The binder covered a largely helical surface of a DUF3102 domain-containing protein from Eubacteriales, where exposed hydrophobic side chains lay beside lysines and hydroxyl groups. All structures and effects on binding described here were computed estimates, and none was measured.

Target sequence: MSDIIICDPAMTEAPLAMERTPQVIAAEINTIKHQAGRILLNSFIEIGRRLQEAKAQVNHGEWSTWLKESVNFSQNKAEKLMRIATAYGSLYPASLDTGTRTQALPNLTYSKALLLLGIPEEERADFAAELENEGMTTLELQKAVAEKKEALQERDQAQREKKLVVEAGKKSSQKIEKLIQANQELTKRLAENISKLDRLTAQNHSIE

Starting binder, a 76-residue minibinder: SDEDELDEEARRVFRELVSKMPPEAAAAARAFWDTILSDDVRAIFRLLAANPDDPDKRDDAELFLMGALIIAKRFS

Predicted complex (target, then binder):
Amino acid sequence: MSDIIICDPAMTEAPLAMERTPQVIAAEINTIKHQAGRILLNSFIEIGRRLQEAKAQVNHGEWSTWLKESVNFSQNKAEKLMRIATAYGSLYPASLDTGTRTQALPNLTYSKALLLLGIPEEERADFAAELENEGMTTLELQKAVAEKKEALQERDQAQREKKLVVEAGKKSSQKIEKLIQANQELTKRLAENISKLDRLTAQNHSIE
Amino acid sequence: SDEDELDEEARRVFRELVSKMPPEAAAAARAFWDTILSDDVRAIFRLLAANPDDPDKRDDAELFLMGALIIAKRFS
Repeated sequence: MSDIIICDPAMTEAPLAMERTPQVIAAEINTIKHQAGRILLNSFIEIGRRLQEAKAQVNHGEWSTWLKESVNFSQNKAEKLMRIATAYGSLYPASLDTGTRTQALPNLTYSKALLLLGIPEEERADFAAELENEGMTTLELQKAVAEKKEALQERDQAQREKKLVVEAGKKSSQKIEKLIQANQELTKRLAENISKLDRLTAQNHSIE
Repeated sequence: SDEDELDEEARRVFRELVSKMPPEAAAAARAFWDTILSDDVRAIFRLLAANPDDPDKRDDAELFLMGALIIAKRFS
């Protein structure tokens, strides 16, 4: 007599999201459409990593020549590729598990990833999270990145102007302090000279 | 409208740059304009069309076209 395995069929609360609705199918199609962009971004990350490694080994002053002769890249293209690797390489770790590489990238399209390079690294993750939460179009993202870049440039300029004003104020304060000290010394020497004159005047009266 | 004129200029600049590519890469790039990477390529070329003297925008466009060649060779 064989044992009967009893499964619990009372799991009637199975997720309703198993239905293949037009909305689910549309999401799958859009995921497939973005696969090419993820492959492209990953390819550029890998090229950028190799360029970073090569730059560490190529002699001073030979980088542009090596780029042109060995890989046919301009220095500007190579720098862009290396920036891509720096910005997005941590989302795509160099590992033996190639199956997880494409899933390490966020839901960013290729063009959005390029636009986000204009945002400093320390602000990029927060900025990208806000854009994902708001569901921005590419046009809205272009405008938002341009506005952020302009604001950062204005902040940087204001910081430089503030530093110059602070330095000028420090130099003025030091000059004032030196003048106060000089005034105090001259006042002290004047008092000493007056005292000396009084003594000499008193001596002259005693001889008479 | 100003948006329609920008879209037309973006397509014109795209066709000009693609015409200088080898035929296999050019065919792949043209397919990308209409199909799989269409949002990306159109956004990149709209930025170049709006900023024709900006070398960073030209670098982005040329980088995308190099990527099209890489993808075409990978699947040919």

The binder's third helix lay against target Thr109, Tyr110 and Ser111. Its fourth helix ran past target Lys77 and Lys80 and across a nonpolar patch that included Leu40, Phe44 and Phe73. Each candidate carried substitutions in the binder and was compared with the parent sequence, the best design up to that point.

## Candidate 1

Asp56Arg, Asp59Asn and Leu63Val were predicted to weaken binding, and no reliable pose emerged. In the parent, Asp56 formed a salt bridge with target Lys80, Asp59 grazed target Asn76, and Leu63 rested on target Phe44, Lys80 and Leu81. Arginine would face a like charge and valine would reach less far, so either could have contributed.

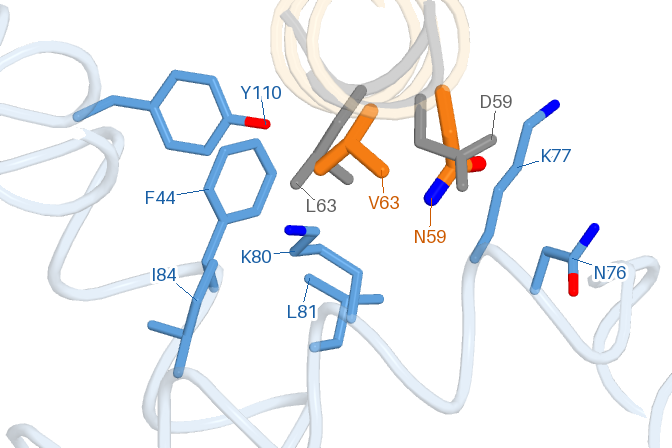
Leu63Val and Asp59Asn near target Phe44, Asn76, Lys77, Lys80 and Leu81, with old side chains gray, new ones orange and target residues blue. Throughout, dashed lines are the polar contacts of just the one model drawn; the text follows the consensus of the predictions, so the two can differ.

## Candidate 2

The Ala43Pro, Asp60Gly and Glu62Asp variant made a far weaker predicted interaction than the parent and could not be placed with confidence. Ala43 had touched target Thr138, while Asp60 and Glu62 had paired with target Lys80 and Lys77, respectively. Removing one carboxylate and shortening another probably disrupted that pairing, although proline and glycine also tend to destabilize helices.

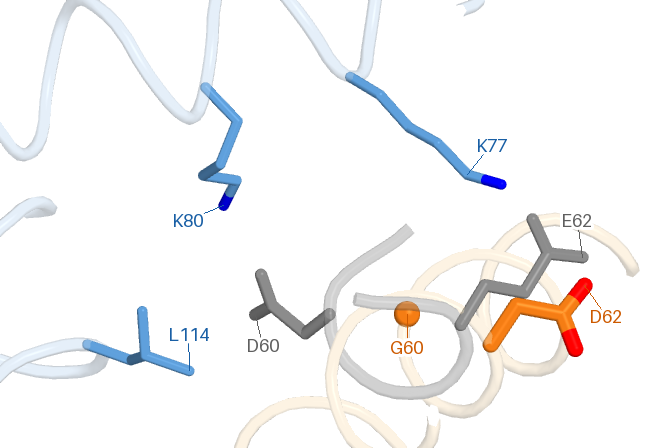
Asp60Gly and Glu62Asp, overlaid on the parent's pose, with target Lys77, Lys80 and Leu114.

## Candidate 3

Owing to Phe75Leu, the modelled complex weakened. Neither side chain kept a steady hold on the target, and binder Ile71 actually gained a contact with target Ile39. The contacts did not explain the decline.

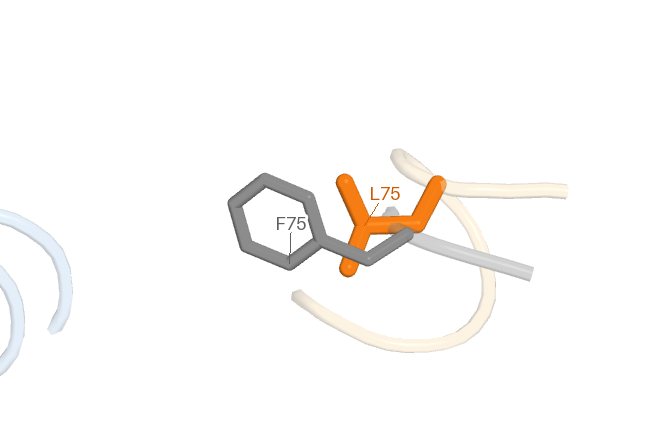
Phe75Leu, with no target residue near enough to draw.

## Candidate 4

Applied to the parent sequence, Ile36Val, Arg46Lys and Gly67His strongly disfavored predicted binding, leaving the pose uncertain. All three original residues had only brushed the target. Gly67, however, faced target Leu40 and Phe44, and its lack of a side chain may have let the fourth helix approach closely. Histidine could have crowded that space.

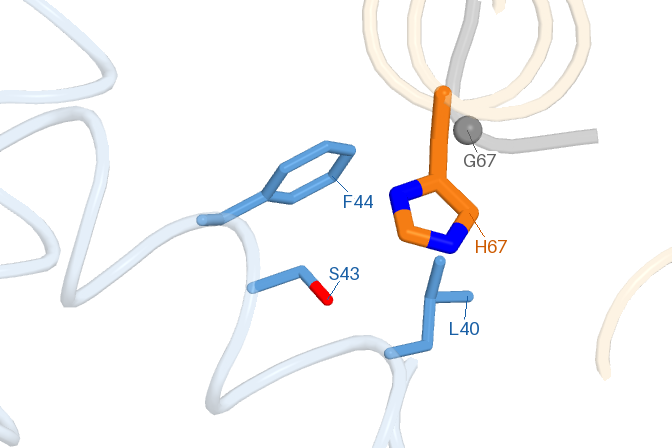
Gly67His beside target Leu40, Ser43 and Phe44.

## Candidate 5

The expected effect of Leu37Ile, Ile44Leu and Ile70Val was much weaker binding, and no dependable pose was found. Leu37 had rested on target Ala36 and Ile44 on target Tyr110, while Ile70 lightly touched target Phe44 and Ile47. All three substitutions preserved hydrophobicity, which suggested that side-chain shape mattered at one or more of these positions.

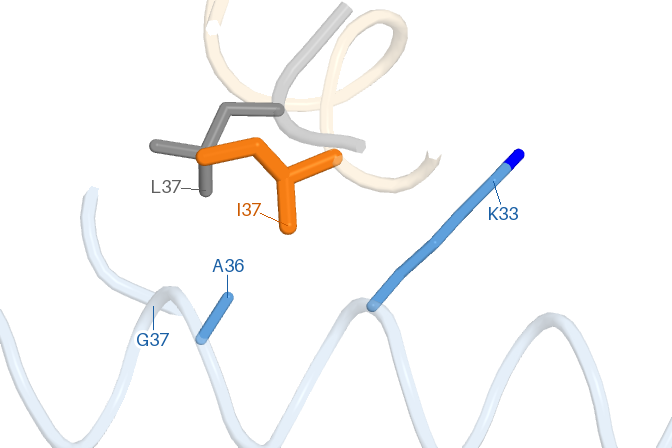
Leu37Ile near target Lys33, Ala36 and Gly37.

## Candidate 6

With Phe75Leu and Ser76Gln, the computed interaction lost strength against the parent. Neither position engaged the target consistently before or after. The result echoed that of Phe75Leu alone and again had no evident cause at the interface.

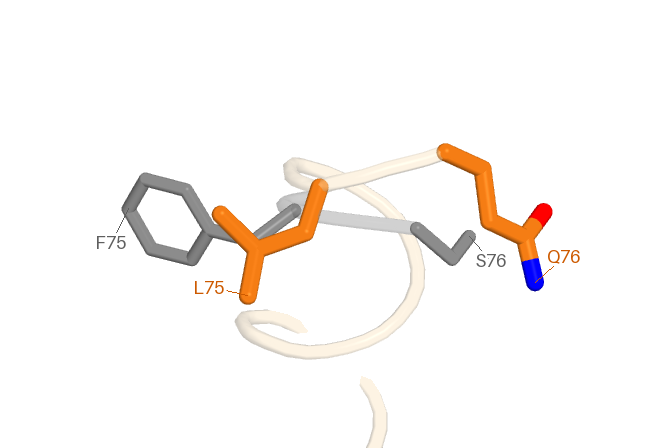
Phe75Leu and Ser76Gln, with no target residue within drawing range.

## Candidate 7

As a result of Arg58Leu and Ser76Gln, the complex was predicted to weaken. Both positions lacked lasting target contacts in either form, and binder Leu63 added one with target Lys77. Exchanging a charged residue for a hydrophobic one might have affected the binder itself, but the contacts offered no explanation.

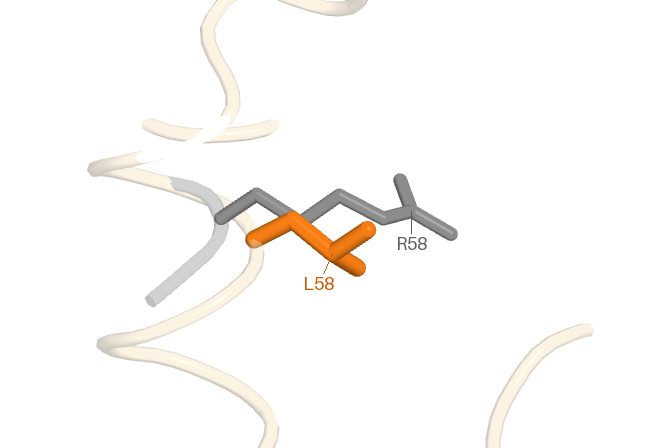
Arg58Leu, with no target residue close enough to show.

## Candidate 8

Introduced into the parent, Ile36Asn, Leu63Tyr and Ile70Gln heavily disfavored modelled binding and gave no trustworthy pose. The two isoleucines had sat at the fringe of the interface, whereas Leu63 lay among target Phe44, Lys80 and Leu81. Tyrosine may have been too bulky there, though the two polar replacements could also have been costly.

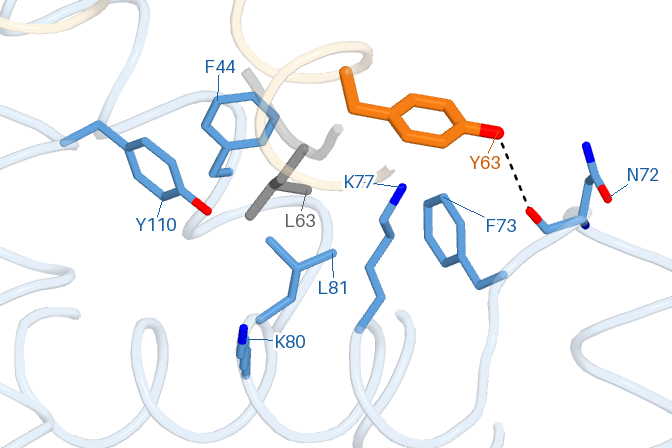
Leu63Tyr among target Phe44, Phe73, Lys77, Lys80 and Leu81.

## Candidate 9

Ile71Val, Arg74Lys and Phe75Leu were predicted to strengthen binding, and this candidate became the parent sequence. Ile71 had contacted only target Leu40, but Val71 also reached Ala36 and Ile39. Lys74 settled against target Ile39, which arginine had merely skimmed, and Leu75 now met target Gln35, Ala36 and Ile39. Farther along the helix, binder Asp59 gained a salt bridge and Leu63 a packing contact, both with target Lys77.

The smaller side chains may have let this end of the helix sit closer to the target. Since Phe75Leu had been unfavorable alone, any benefit from it apparently depended on its neighbors.

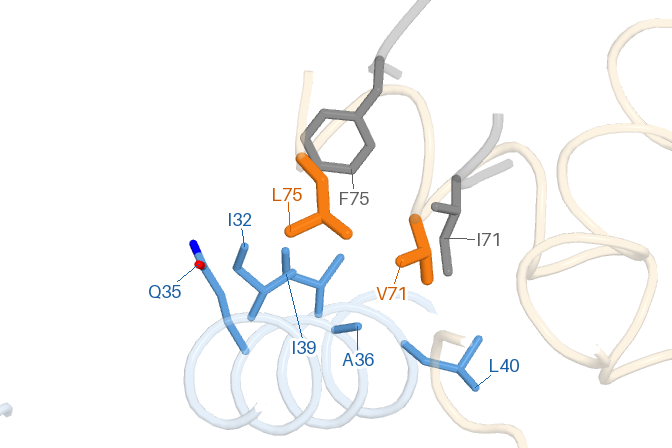
Ile71Val and Phe75Leu with target Gln35, Ala36, Ile39 and Leu40.

## Candidate 10

The interaction computed for the Asp56Val variant was far weaker than that of the new parent, with no convincing pose. Valine could not replace the salt bridge between Asp56 and target Lys80. This single substitution pointed to a need for negative charge at position 56, consistent with the earlier candidate that carried arginine there.

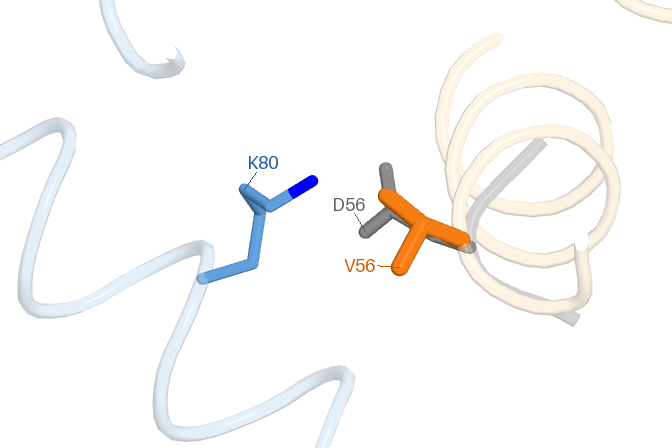
Asp56Val beside target Lys80.

## Candidate 11

With Ile44Val, Asp60Tyr and Leu63Tyr, the predicted complex weakened greatly and its arrangement became uncertain. Ile44 had lain against target Tyr110 and Leu114, Asp60 had paired with target Lys80, and Leu63 had fitted among target Lys77, Lys80 and Leu81. Shorter reach, lost charge and crowding by two aromatic rings were all plausible causes.

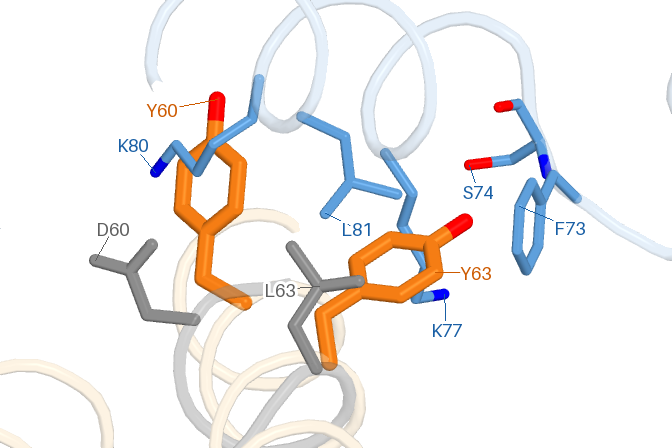
Asp60Tyr and Leu63Tyr, superimposed on the parent's pose, with target Phe73, Lys77, Lys80 and Leu81.

## Candidate 12

Applied to the parent, Asp60Glu disfavored predicted binding. Glutamate kept the salt bridge to target Lys80 and added packing on target Leu114 and a backbone hydrogen bond with target Tyr110. However, binder Leu75 lost touch with target Gln35. The extra methylene may have shifted the helix, although the contacts alone did not settle the cause.

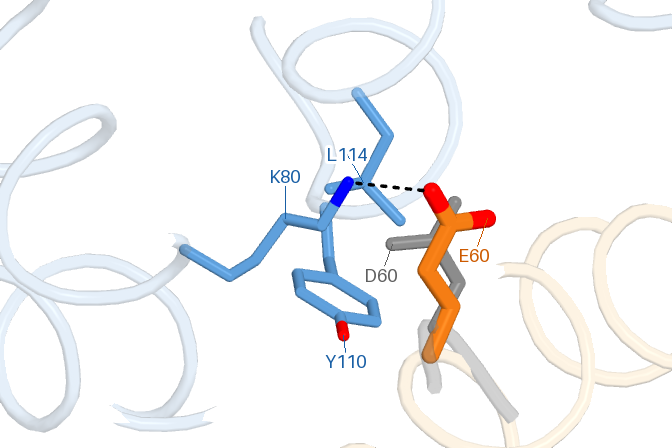
Asp60Glu with target Lys80, Tyr110 and Leu114.

## Candidate 13

The prediction for Glu62Lys and Leu75Phe was much weaker binding, without a well-defined pose. Lysine put a positive charge where Glu62 had paired with target Lys77. Phenylalanine restored a large ring where Leu75 now fitted against target Gln35, Ala36 and Ile39. Repulsion, crowding or both could have been responsible.

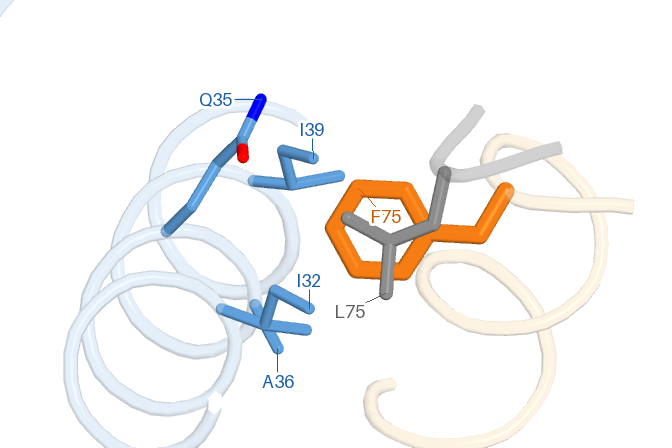
Leu75Phe, laid over the parent's pose, with target Ile32, Gln35, Ala36 and Ile39.

## Candidate 14

The Leu47Asp variant gained predicted strength over the parent and replaced it. Leu47, in the third helix, had leaned on target Gln142, which aspartate hardly reached. Binder Asp40 also lost its packing and backbone hydrogen bond with target Tyr110, so the contacts did not account for the gain. A charged side chain may simply have suited this polar edge better than leucine did.

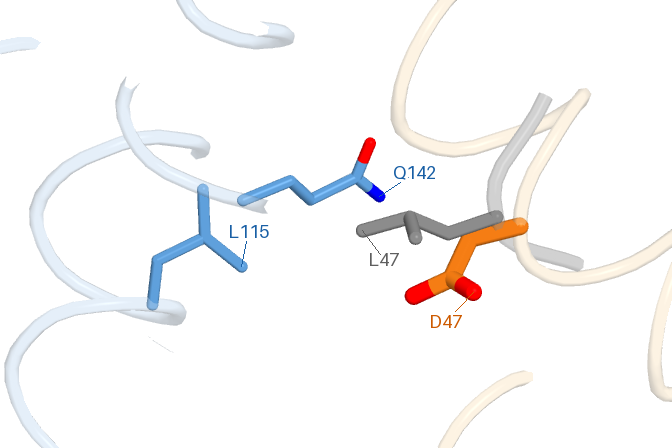
Leu47Asp near target Leu115 and Gln142.

## Candidate 15

Owing to Thr35His and Phe64Leu, the modelled complex strengthened, and both were carried into the next parent sequence. Position 35 only grazed target Lys33 in either form. Leu64 kept the contact that phenylalanine had made with target Tyr110 but gave up the one with target Leu40, and binder Asp56 lost a backbone hydrogen bond with target Lys80. A smaller residue may have fitted more easily beside Tyr110, but the contacts showed no gain and neither substitution was tested alone.

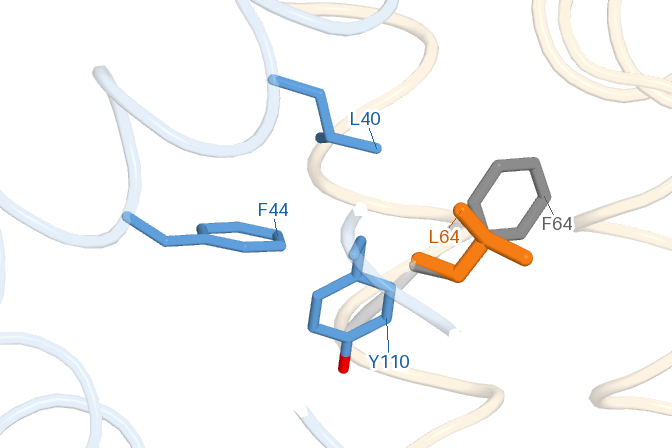
Phe64Leu with target Leu40, Phe44 and Tyr110.

## Candidate 16

Added to this parent, Asp40Asn and Leu63Phe sharply disfavored computed binding, and the binder could not be reliably positioned. Asp40 had hydrogen-bonded to target Thr109 and Ser111, and a neutral amide is generally a weaker acceptor than a carboxylate. Phenylalanine may also have overfilled the space that Leu63 occupied among target Lys77, Lys80 and Leu81.

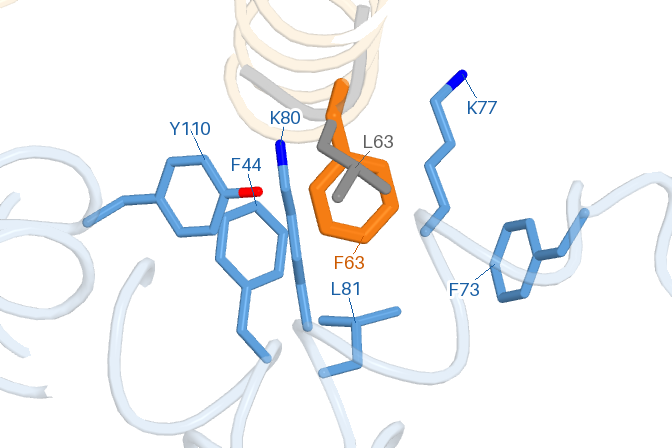
Leu63Phe among target Phe44, Phe73, Lys77, Lys80 and Leu81.

## Candidate 17

Leu63Trp and Met66Phe were expected to weaken binding greatly. Trp63 kept contact with target Lys77 but exchanged Lys80 and Leu81 for Phe44 and Phe73, the pair that Met66 had covered. Phe66 scarcely touched Phe44. Elsewhere, binder Asp40 lost its hydrogen bond to target Ser111, Ile44 its packing on target Tyr110, and Asp56 its salt bridge to target Lys80. Together, the two rings seemed to have pried the binder out of position.

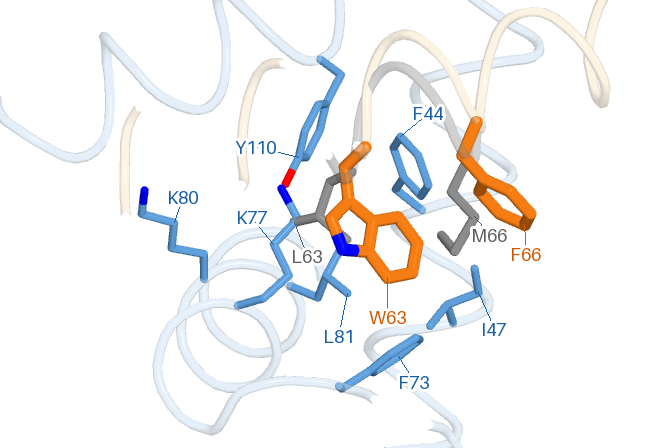
Leu63Trp and Met66Phe with target Phe44, Phe73, Lys77, Lys80 and Leu81.

## Candidate 18

The Ala27Glu variant roughly matched the predicted strength of the parent, which was retained. Neither residue at this second-helix position made steady contact with the target, so the added charge presumably had little to act on.

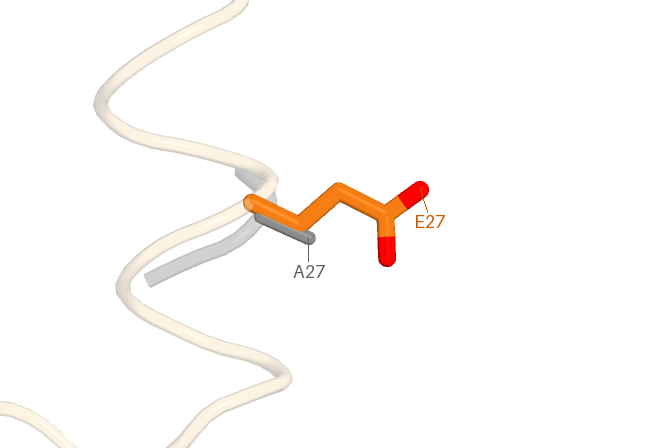
Ala27Glu, with no target residue near enough to appear.

## The final design and the target's preferences

The best design was candidate 15, which carried Thr35His, Leu47Asp, Phe64Leu, Ile71Val, Arg74Lys and Phe75Leu. Its predicted binding was far better than that of the starting binder, and its interface was modelled with confidence.

Final sequence: SDEDELDEEARRVFRELVSKMPPEAAAAARAFWDHILSDDVRAIFRDLAANPDDPDKRDDAELLLMGALIVAKKLS

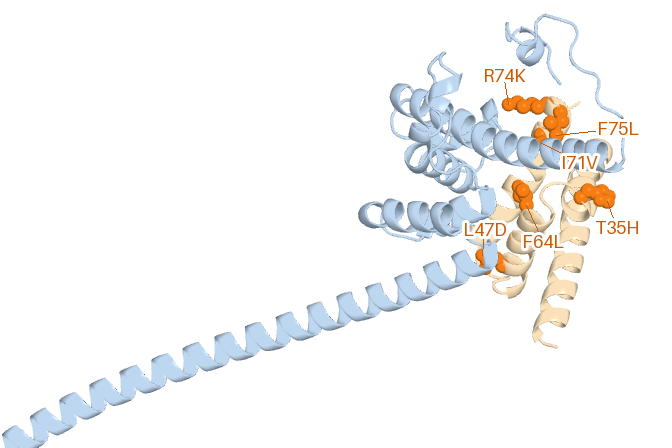
The whole final complex, with the target pale blue, the binder pale orange and side chains that differ from the start as orange spheres.

The predictions favored a row of acidic binder residues facing the target's lysines: Asp56 and Asp60 opposite Lys80, and Asp59 and Glu62 opposite Lys77. Single substitutions supported aspartate over valine at 56 and over glutamate at 60. Binder Asp40 provided another polar anchor at target Thr109 and Ser111, and aspartate was preferred to leucine at peripheral position 47.

The nonpolar surface was best served by aliphatic side chains. Binder Leu63 lay against target Lys77, Lys80 and Leu81, Met66 covered target Phe44 and Phe73, and Ile44 and Leu64 flanked target Tyr110. Binder Val71, Lys74 and Leu75 were favored as a set around target Ile39, with Lys74 also hydrogen-bonding to target Ser43.

The predictions argued most directly against removing the charge at 56. They also cautioned against lost or reversed charges at 40, 60 and 62, a smaller or aromatic residue at 63, added bulk at 66 and 67, and proline at 43, although each of these was seen only alongside other substitutions.